# Designing a Binder for a DUF3842 Family Protein: Reading the Interface One Design at a Time

## The sequences and the site

The target is a DUF3842 family protein from Eubacteriales; the sequence shown may be one domain of it.

Target sequence: MSKKLICVIDGQGGGIGSRLLGVMPPEIKEQHEVIAVGTNVNATSSMLRAGARKGATGDNALIYNCERADFILGPIGMIVGNGLMGEVSYTVASHISGSRAQKILIPSNSCHVVMAGVEQKPMEAYIQDAISILRKALDSTNE

The binder is a small single-chain protein of 83 residues.

Starting binder sequence: GRPVFQSREELLEFIRTLFEIMAEGYEELEVVADNVVIEAEVLSREGGIARFRADVTDGDDRFVVLGVYDSNEEKLTIEVIEQ

Structure prediction before any mutation:
């Protein structure tokens, strides 16, 4: 079994990142490295409280961890320049979006992004879908 | 960009938050922000009292923060140990 690096990233109050961590099966956190990376300490604190044991905060932490990650989970605004009401710089957004990691992102209307073919769902349904995608991807890379 | 912590006071307030989170059942936490590395662990849990240690590196500065959480009073106290 190959151990993977999973980055859960968020800004503002860490709400989406925290929901992702709260739904994430404990065996994923036991079998793989999970690190919560916030744009600010409040986001990081929220994600630590939700089940992450490793955290990092700031632009350099986002860039460093996302460039080395296998999977990146978080709101789609993290890859949008000036996303999350300006918390996400153009530099940070470009490095996250350009990462080799598989990005499993939660849709949000607040970042001026509409994805054709995606039906609107309650936020919790998106969270469950994201974790299902992660689990399937981790299973397919177990060799 | 701007530093994550504007002062040692802000850093210590964050460490208090980490100890409060750990009081809920975590054995260790590790956090990195700028040149600050915080490695926190539980020293003991007995009789409603939890004791914590955080080893802090802040650039060239190194110190330890000790914490005691009393669940009956819901009170956390901290002490900084310079090294």
């Amino acid at each position: 079994m190959s151990k993977k690096l999973i980055c859960v990233i968020d800004g503002q109050g860490g709400g989406i990142g925290s929901r992702l961590l709260g739904v994430m099966p404990p065996e994923i956190k036991e079998q793989h490295e999970v690190i919560a990376v916030g744009t600010n300490v409040n986001a990081t604190s929220s994600m630590l409280r939700a089940g992450a044991r490793k955290g990092a905060t700031g632009d350099n932490a986002l860039i460093y961890n996302c460039e080395r990650a296998d999977f990146i989970l978080g709101p789609i605004g993290m890859i949008v320049g000036n996303g999350l009401m300006g918390e996400v710089s153009y530099t940070v957004a470009s490095h996250i979006s350009g990462s080799r990691a598989q990005k499993i992102l939660i849709p949000s209307n607040s970042c001026h992004v509409v994805m054709a073919g995606v039906e609107q769902k309650p936020m919790e349904a998106y969270i469950q879908d994201a974790i299902s995608i992660l689990r399937k991807a981790l299973d397919s890379t177990n060799e | 960009g701007r530093p994550v912590f504007q002062s040692r006071e802000e850093l210590l307030e964050f460490i208090r938050t980490l100890f409060e989170i750990m009081a809920e059942g975590y054995e260790e936490l590790e956090v990195v922000a700028d040149n600050v590395v915080i490695e926190a662990e539980v020293l003991s849990r007995e009789g409603g009292i939890a004791r914590f240690r955080a080893d802090v590196t802040d650039g060239d500065d190194r110190f330890v923060v000790l914490g005691v959480y009393d669940s009956n009073e819901e009170k956390l106290t901290i002490e900084v140990i310079e090294q």

Structures and outcomes alike are computed: a model generates each interface, and the effect on binding is predicted by scoring it, not measured.

The target's site joins three parts. A helix presents Val41, Ser45, Leu48 and Arg49; a loop runs through Gly51, Ala52 and Arg53; a strand follows from Lys54 to Thr57. The surface is therefore partly greasy, partly positive, and edged by a strand with backbone free to pair.

The starting binder meets it with its first helix and first strand. Binder Phe14 packs on target Val41, and binder Ile21 on Leu48 and Arg49. Binder Glu24 forms a salt bridge with Arg49, and Glu28 with Arg53. The side chain of binder Tyr26 hydrogen-bonds to target backbone, while the backbones of binder Glu30 and Val32 pair with the target strand.

Each design below changes the running best, which at first is this starting binder.

## Outlying positions and the first helix

Problem: The design G1S/E27D/A50V changes three binder residues, none with a steady target contact. How does it affect this binder compared with the running best?

Solution: It probably matches the running best, which stays in place. The new Ser1, Asp27 and Val50 also lack steady target contacts. With the interface untouched, little change is unsurprising.

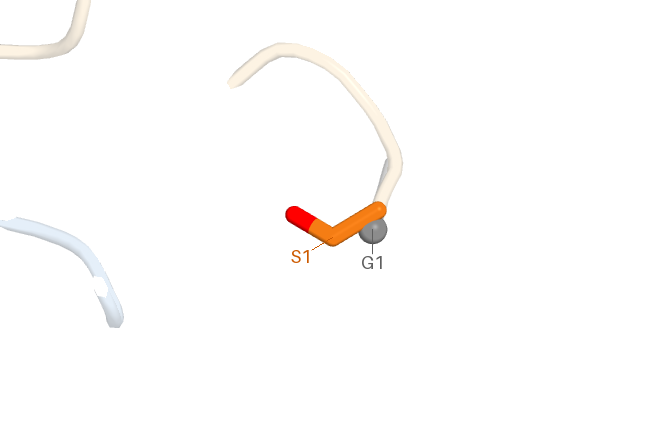
Close-up of G1S, old side chain gray and new one orange; no target residue, which would be blue, is close enough to be drawn. In every panel, a dashed line is a polar contact in that particular model; the text follows the consensus of the predictions, so the two can differ.

Problem: F14M/E24S/E30D alters three contact residues. Binder Phe14 packs on target Val41, Glu24 bridges to Arg49, and Glu30 pairs through its backbone with Arg53 and Gly55. A basic question: what does this do to predicted affinity for the target?

Solution: It is predicted to reduce it, by a large margin, so the running best stays. The model finds no trustworthy placement, leaving no new contacts to read. One likely factor is that Ser24 has no charge to offer Arg49, though the three mutations cannot be separated.

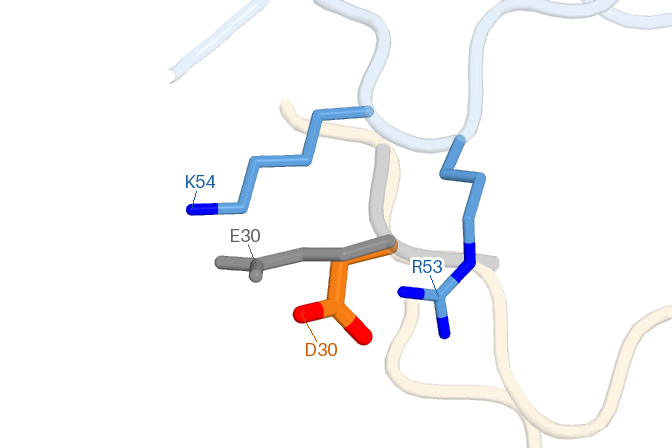
Close-up of E30D, with target residues Arg53 and Lys54.

Problem: F14Y/L18F/E24D makes gentler swaps on the binder's first helix. Phe14 packs on target Val41, Leu18 only grazes Leu48, and Glu24 bridges to Arg49. Does it help or hurt?

Solution: It is predicted to hurt, badly, and is set aside. Again the binder has no reliable position on the target. Asp24 keeps the negative charge but is shorter than Glu, which may weaken its reach to Arg49; the larger Phe18 or the more polar Tyr14 could contribute too.

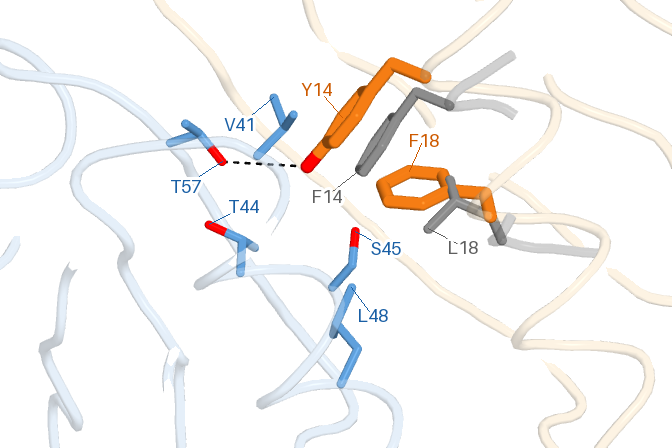
Close-up of F14Y and L18F, with target residues Val41, Thr44, Ser45, Leu48 and Thr57.

## The loop at residue 26 and the first strand

Problem: Y26R/A33D/V68E changes binder Tyr26, whose side chain hydrogen-bonds to the backbone of target Leu48, Arg49 and Gly51. Ala33 lies lightly against Thr57, and Val68 has no steady contact. What is this likely to do to predicted binding?

Solution: Likely diminish it, plainly; the running best is kept. Arg26 still hydrogen-bonds to target backbone, now at Leu48, Arg49 and Ala52, and packs on Gly51. Binder Val32 loses its backbone pairing with Thr57. A positive side chain beside target Arg49 and Arg53 is a plausible drawback, but the other mutations may share the blame.

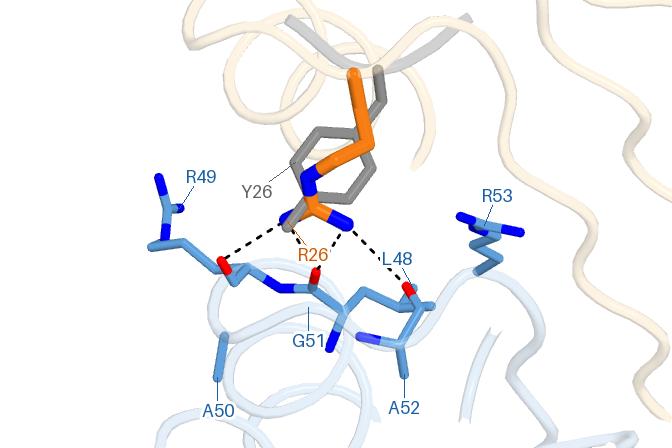
Close-up of Y26R, with target residues Leu48, Arg49, Ala50, Gly51, Ala52 and Arg53.

Problem: G1S/V32S/V36T brings polar residues into the binder. Val32 pairs through its backbone with target Gly55 and Thr57; Gly1 and Val36 have no steady contact. How does it affect this binder compared with the running best?

Solution: It probably outperforms it by a wide margin, and becomes the new running best. Ser32 keeps the same backbone pairing, and Ser1 and Thr36 still touch nothing steadily. The listed contacts do not explain the gain. Since G1S also sits in a design predicted to be neutral, V32S, V36T or the pair seems the likelier source.

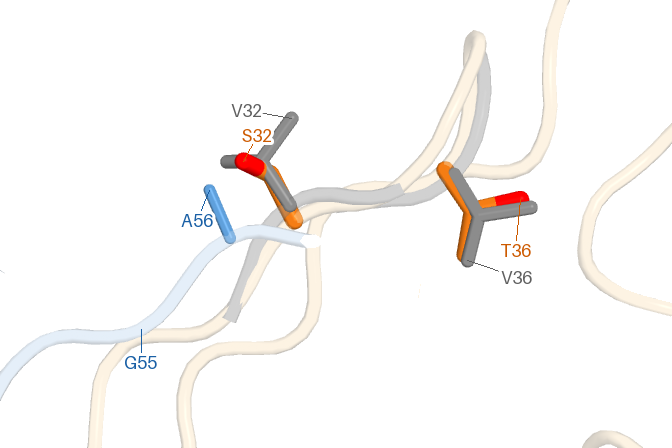
Close-up of V32S and V36T, with target residues Gly55 and Ala56.

Problem: E24Q/E30P/V31A starts from that improved binder. Glu24 bridges to target Arg49, Glu30 pairs through its backbone with Arg53 and Gly55, and Val31 packs on Leu48 and Gly55. What does this do to predicted affinity for the target?

Solution: It is expected to lower it greatly, so the design is not carried forward. The modelled placement becomes unreliable. Proline is generally a poor fit in a paired strand, so E30P is a reasonable suspect, alongside the lost charge at 24 and the smaller side chain at 31.

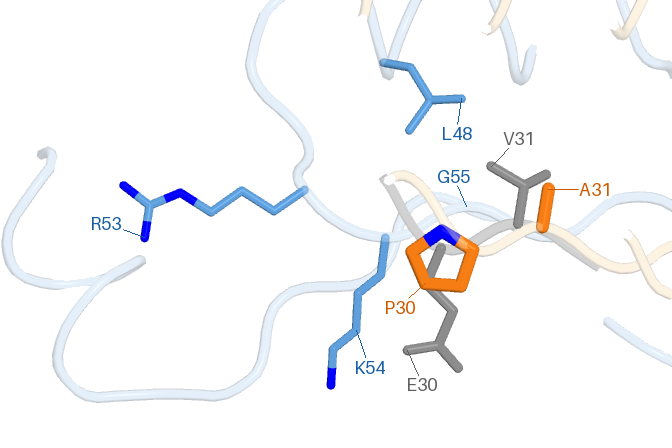
Close-up of E30P and V31A, with target residues Leu48, Arg53, Lys54 and Gly55.

## The helix face and the strand edge

Problem: L18G/E24Q/A33G trims the binder at Leu18, which brushes target Leu48, and at Ala33, which brushes Thr57. It also removes the charge of Glu24, the partner of Arg49. Does it help or hurt?

Solution: It is predicted to hurt, severely; the running best holds. No dependable arrangement remains. Gln24 is close to Glu in size but neutral, so the missing charge may matter. Glycine also tends to loosen helices, which makes L18G another candidate.

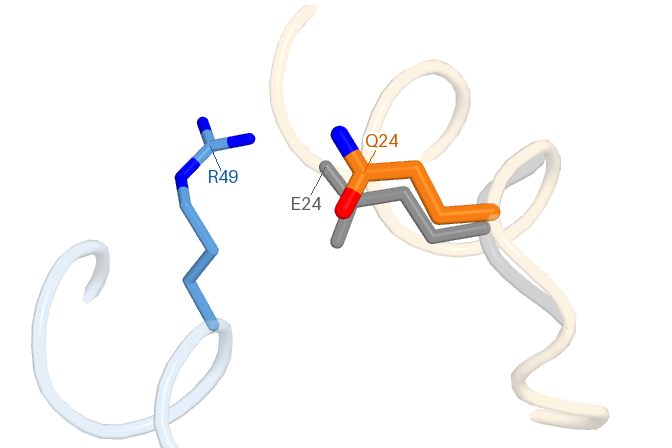
Close-up of E24Q, the variant laid onto the earlier design's pose, with target residue Arg49.

Problem: Y26H/E28R/A33K changes binder Tyr26, now hydrogen-bonded to the backbone of target Arg49, plus Glu28, lightly against Arg53, and Ala33, lightly against Thr57. What is this likely to do to predicted binding?

Solution: Likely diminish it, and strongly, so nothing is carried forward. His26 hydrogen-bonds to the backbone of Leu48 and Ala52, and Lys33 packs on Val41 and Thr57. In exchange, binder Val4 loses Thr57 and Phe5 loses Val41. Arg28 near target Arg53 places like charges together, a likely but unisolated cost.

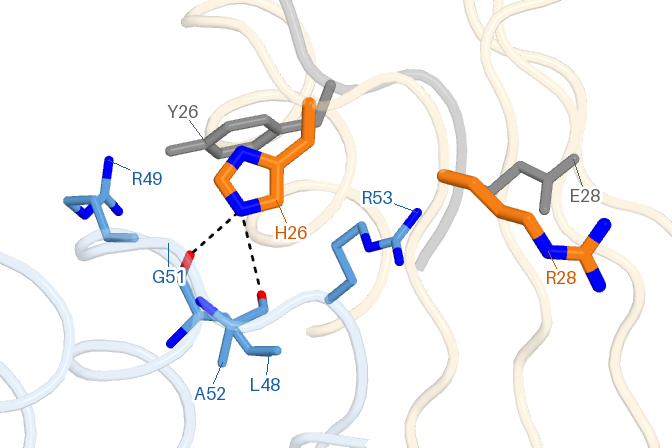
Close-up of Y26H and E28R, with target residues Leu48, Arg49, Gly51, Ala52 and Arg53.

Problem: F14Y/L18R/E30K again alters the helix and strand. Binder Phe14 packs on target Val41, Leu18 skims Leu48, and Glu30 pairs through its backbone with Arg53 and Gly55. How does it affect this binder compared with the running best?

Solution: It probably underperforms it by a wide margin, and the running best remains. The model cannot place the binder with confidence. Lys30 would put a positive charge near target Arg53 and Lys54, a plausible source of repulsion, while Arg18 brings charge to a greasy neighborhood.

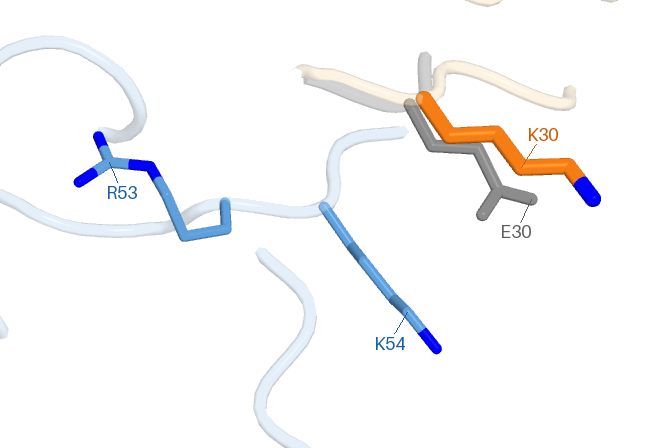
Close-up of E30K, the variant laid onto the earlier design's pose, with target residues Arg53 and Lys54.

Problem: E24D/L29Q/E30L affects three more contacts. Binder Glu24 bridges to target Arg49, Leu29 packs on Arg53, and Glu30 pairs through its backbone with Arg53 and Gly55. What does this do to predicted affinity for the target?

Solution: It is predicted to reduce it heavily; the design is dropped. Its contacts cannot be read from an uncertain placement. Leu30 removes a negative charge from a positive part of the site, which may contribute, but so may the shorter Asp24 or the polar Gln29.

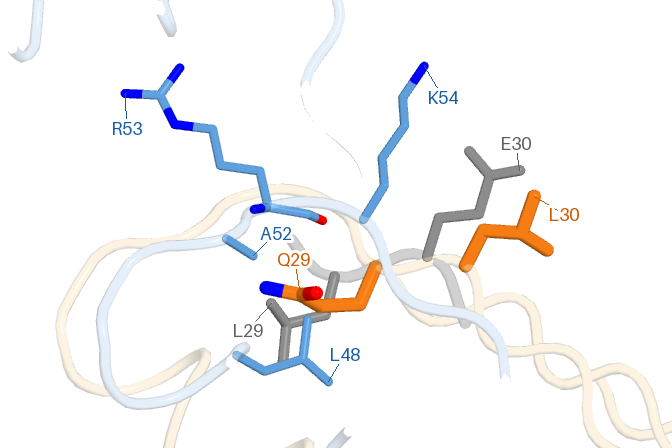
Close-up of L29Q and E30L, with target residues Leu48, Ala52, Arg53 and Lys54.

## Residue 26 and its surroundings

Problem: S1N/I21L/Y26L changes binder Ile21, which packs on target Leu48 and Arg49, and Tyr26, whose side chain hydrogen-bonds to the backbone of Arg49. Ser1 has no steady contact. Does it help or hurt?

Solution: It is expected to hurt, by a large margin, and the running best stays. The interface is no longer modelled reliably. Leucine's side chain cannot hydrogen-bond, so Leu26 gives up Tyr26's link to the target; whether that or I21L matters more is unknown.

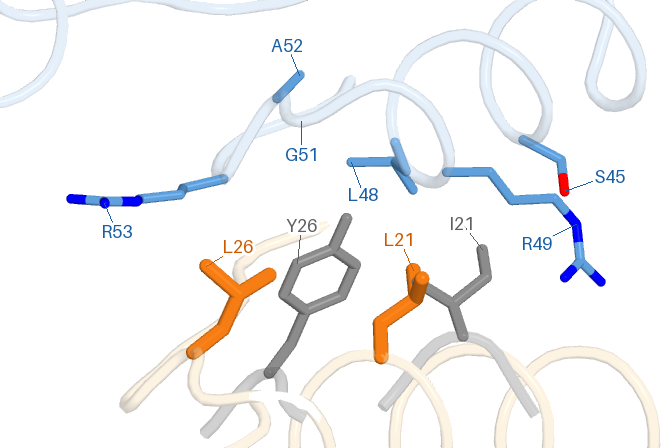
Close-up of Y26L and I21L, with target residues Ser45, Leu48, Arg49, Gly51, Ala52 and Arg53.

Problem: F14V/Y26P/A33Y replaces binder Phe14, packed on target Val41, Tyr26, hydrogen-bonded to the backbone of Arg49, and Ala33, beside Thr57. What is this likely to do to predicted binding?

Solution: Likely diminish it greatly, so the running best is unchanged. No credible placement emerges. Pro26 has no side-chain group for hydrogen bonding, a possible cause; the smaller Val14 and bulky Tyr33 are confounding changes.

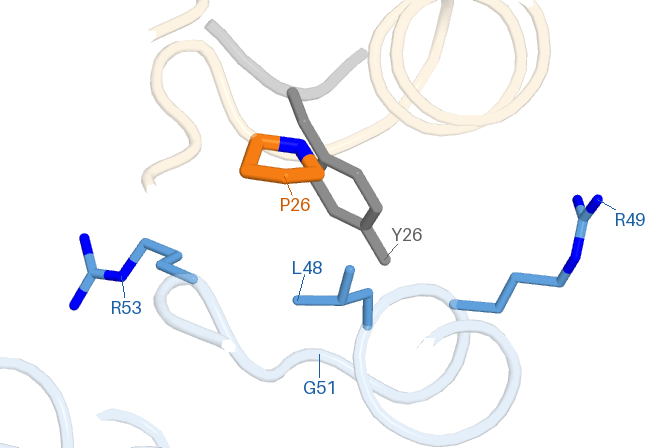
Close-up of Y26P, with target residues Leu48, Arg49, Gly51 and Arg53.

Problem: V4R/F14M/E24K alters binder Val4, packed on target Thr57, Phe14, packed on Val41, and Glu24, bridged to Arg49. How does it affect this binder compared with the running best?

Solution: It probably falls far below it, and is not kept. The binder's position is again unresolved. Lys24 replaces attraction to target Arg49 with likely repulsion, although V4R and F14M could also do damage.

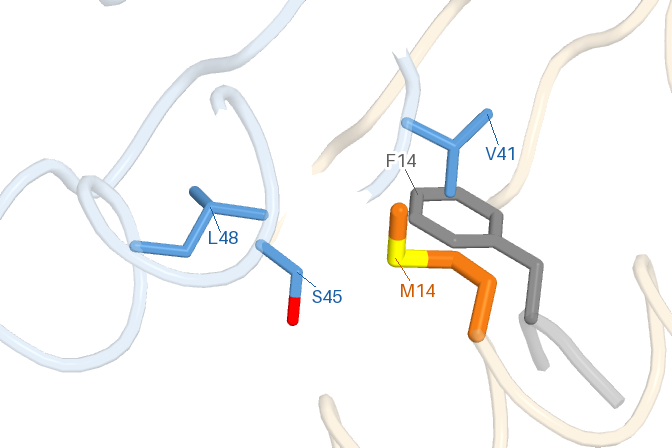
Close-up of F14M, with target residues Val41, Ser45 and Leu48.

Problem: Y26Q/A50V/E73T changes binder Tyr26, whose side chain hydrogen-bonds to the backbone of target Arg49. Ala50 and Glu73 have no steady target contact. What does this do to predicted affinity for the target?

Solution: It is predicted to raise it, plainly, and this design becomes the new running best. Gln26 hydrogen-bonds to the backbone of Leu48 and Ala52. A neutral, polar side chain seems to suit this spot, and Y26Q is the only mutation here at a contact position. A contribution from E73T or A50V remains possible.

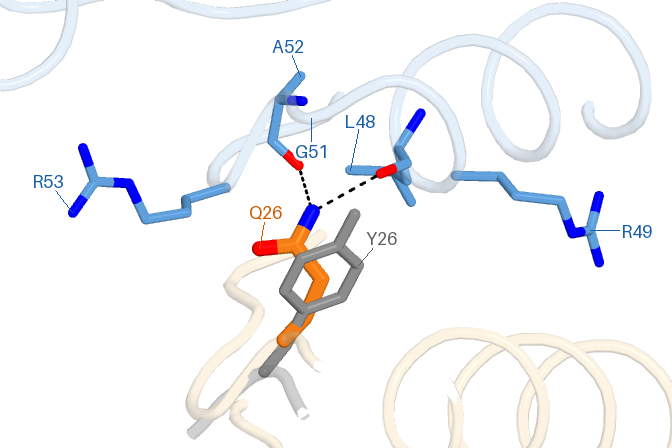
Close-up of Y26Q, with target residues Leu48, Arg49, Gly51, Ala52 and Arg53.

## The strand pairing and the loop beside it

Problem: L18I/E30Y/V31F enlarges two strand residues. Binder Glu30 pairs through its backbone with target Arg53 and Gly55, Val31 packs on Leu48, and Leu18 grazes Leu48. Does it help or hurt?

Solution: It is predicted to hurt, badly; the running best stays. Tyr30 keeps the backbone pairing and packs on Lys54, while Phe31 packs on Val41 and Thr44. Yet Val4 loses Thr57, Ile21 loses Ser45, and Gln26 loses its bond to Ala52. The added bulk may disturb the surrounding fit.

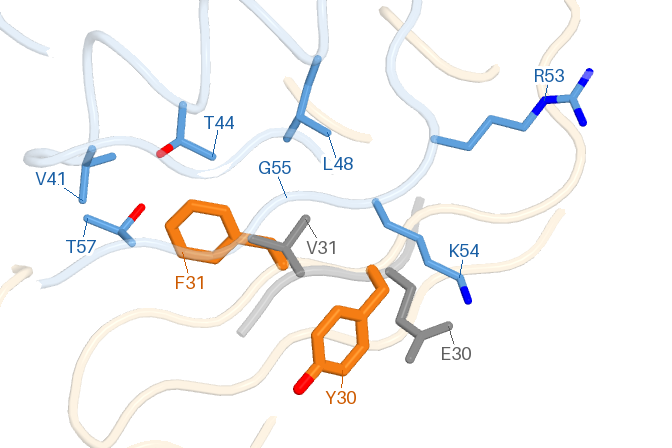
Close-up of E30Y and V31F, with target residues Val41, Thr44, Leu48, Arg53, Lys54, Gly55 and Thr57.

Problem: Q26F/S32V/V42P changes binder Gln26, whose side chain hydrogen-bonds to the backbone of target Leu48 and Ala52, and Ser32, whose backbone pairs with Gly55 and Thr57. Val42 has no steady contact. What is this likely to do to predicted binding?

Solution: Likely diminish it, by a wide margin, so the design is rejected. Phe26 makes no steady contact, Val32 keeps its pairing, and Pro42 touches nothing steadily. Ile21 loses Ser45 and Val31 loses Leu48. Phenylalanine's side chain cannot replace Gln26's hydrogen bonds, one probable reason among three changes.

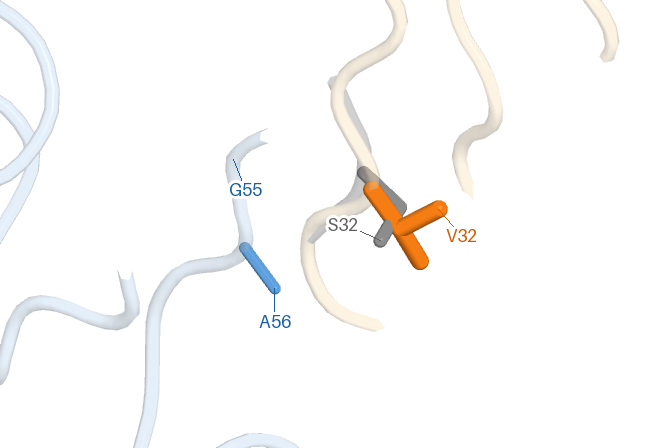
Close-up of S32V, with target residues Gly55 and Ala56.

Problem: Q26K/S32V/G48N again replaces binder Gln26, bonded to the backbone of target Leu48 and Ala52, and Ser32, paired with Gly55 and Thr57. Binder Gly48 has no steady contact. How does it affect this binder compared with the running best?

Solution: It probably underperforms it, plainly, and the running best is retained. Lys26 hydrogen-bonds to the backbone of Arg49 instead, and Val32 keeps its pairing. Leu29 gains Leu48 as Val31 loses it. Lysine's positive charge near Arg49 and Arg53 may be unfavorable, though S32V is a second suspect.

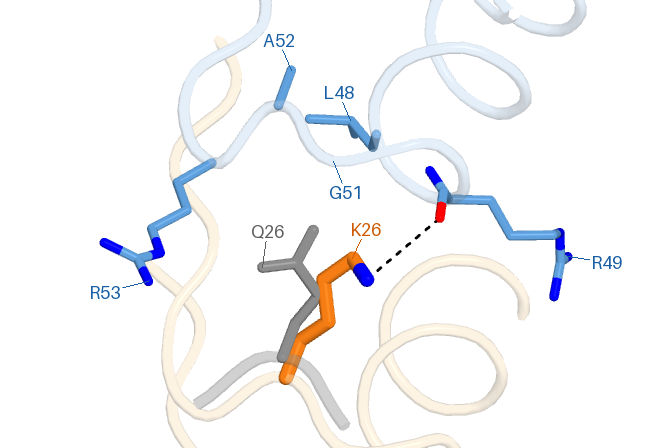
Close-up of Q26K, with target residues Leu48, Arg49, Gly51, Ala52 and Arg53.

## The helix face at residue 21

Problem: I21E/Q26L/D34Y changes binder Ile21, packed on target Ser45, Leu48 and Arg49, Gln26, bonded to the backbone of Leu48 and Ala52, and Asp34, lightly against Thr57. What does this do to predicted affinity for the target?

Solution: It is predicted to reduce it sharply; the running best stands. The model yields no firm interface. Glu21 puts charge where a greasy side chain packed against Leu48, and Leu26 cannot hydrogen-bond through its side chain. Either could contribute.

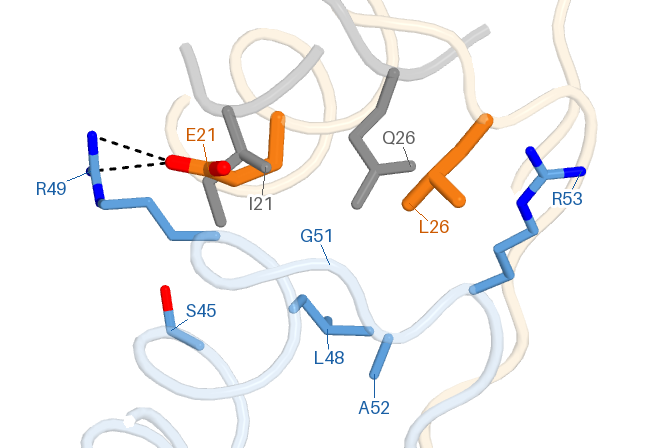
Close-up of I21E and Q26L, with target residues Ser45, Leu48, Arg49, Gly51, Ala52 and Arg53.

Problem: I21Q/L29M/D34Q replaces binder Ile21, packed on target Ser45, Leu48 and Arg49, Leu29, packed on Arg53, and Asp34, near Thr57. Does it help or hurt?

Solution: It is predicted to hurt, by a large margin, and is not adopted. The binder again lacks a confident placement. Gln21 is polar where Ile21 was greasy, a likely handicap beside Leu48, but the other two mutations are not ruled out.

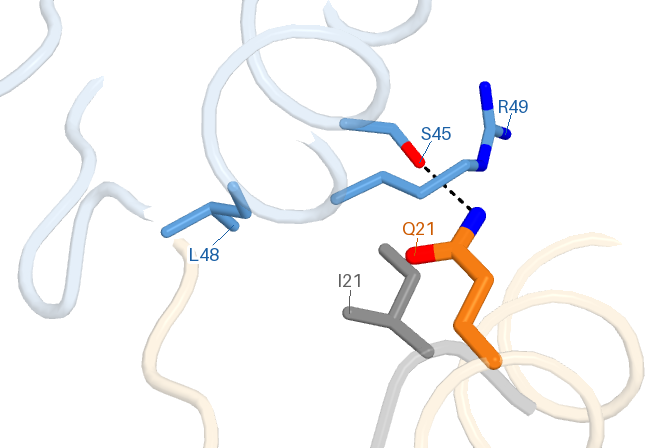
Close-up of I21Q, with target residues Ser45, Leu48 and Arg49.

## The best design and what the target wants

The overall best is the running best set by Y26Q/A50V/E73T, built on G1S/V32S/V36T. It is predicted to be far better than the starting binder.

Final binder sequence: SRPVFQSREELLEFIRTLFEIMAEGQEELEVSADNTVIEAEVLSREGGIVRFRADVTDGDDRFVVLGVYDSNTEKLTIEVIEQ

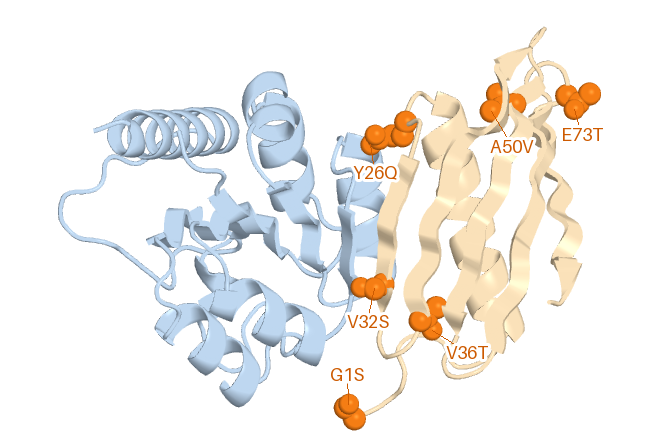
The whole final complex, target pale blue and binder pale orange, with the side chains that differ from the start as orange spheres.

The predictions favor a greasy helix face on the binder: Phe14 against target Val41, and Ile21 against Ser45, Leu48 and Arg49. Every design that replaces either one falls far behind, even with a similar residue, though always alongside other mutations.

Binder position 24 favors glutamate, facing Arg49. Designs with Asp, Ser, Gln or Lys there all do much worse, so both charge and length may count, but none tests the position alone.

Position 26 appears to favor a neutral side chain that can hydrogen-bond to target backbone, with Gln the best seen. Bonding alone is not enough: designs with Arg, Lys or His still bond there and still lose ground. Leu, Phe and Pro also appear only in losing designs.

Along the first strand, keep the backbone pairing of residues 30 and 32 with target Arg53, Gly55 and Thr57. Glu30 and Val31 are best left alone on present evidence. Ser32 appears in the improved binder, and both designs returning it to Val decline, yet the pairing survives either way, so the reason stays open.

Finally, be wary of adding positive charge near target Arg49, Arg53 and Lys54, and of adding bulk along the strand. These are the patterns the predictions favor; whether any of these designs binds remains unknown.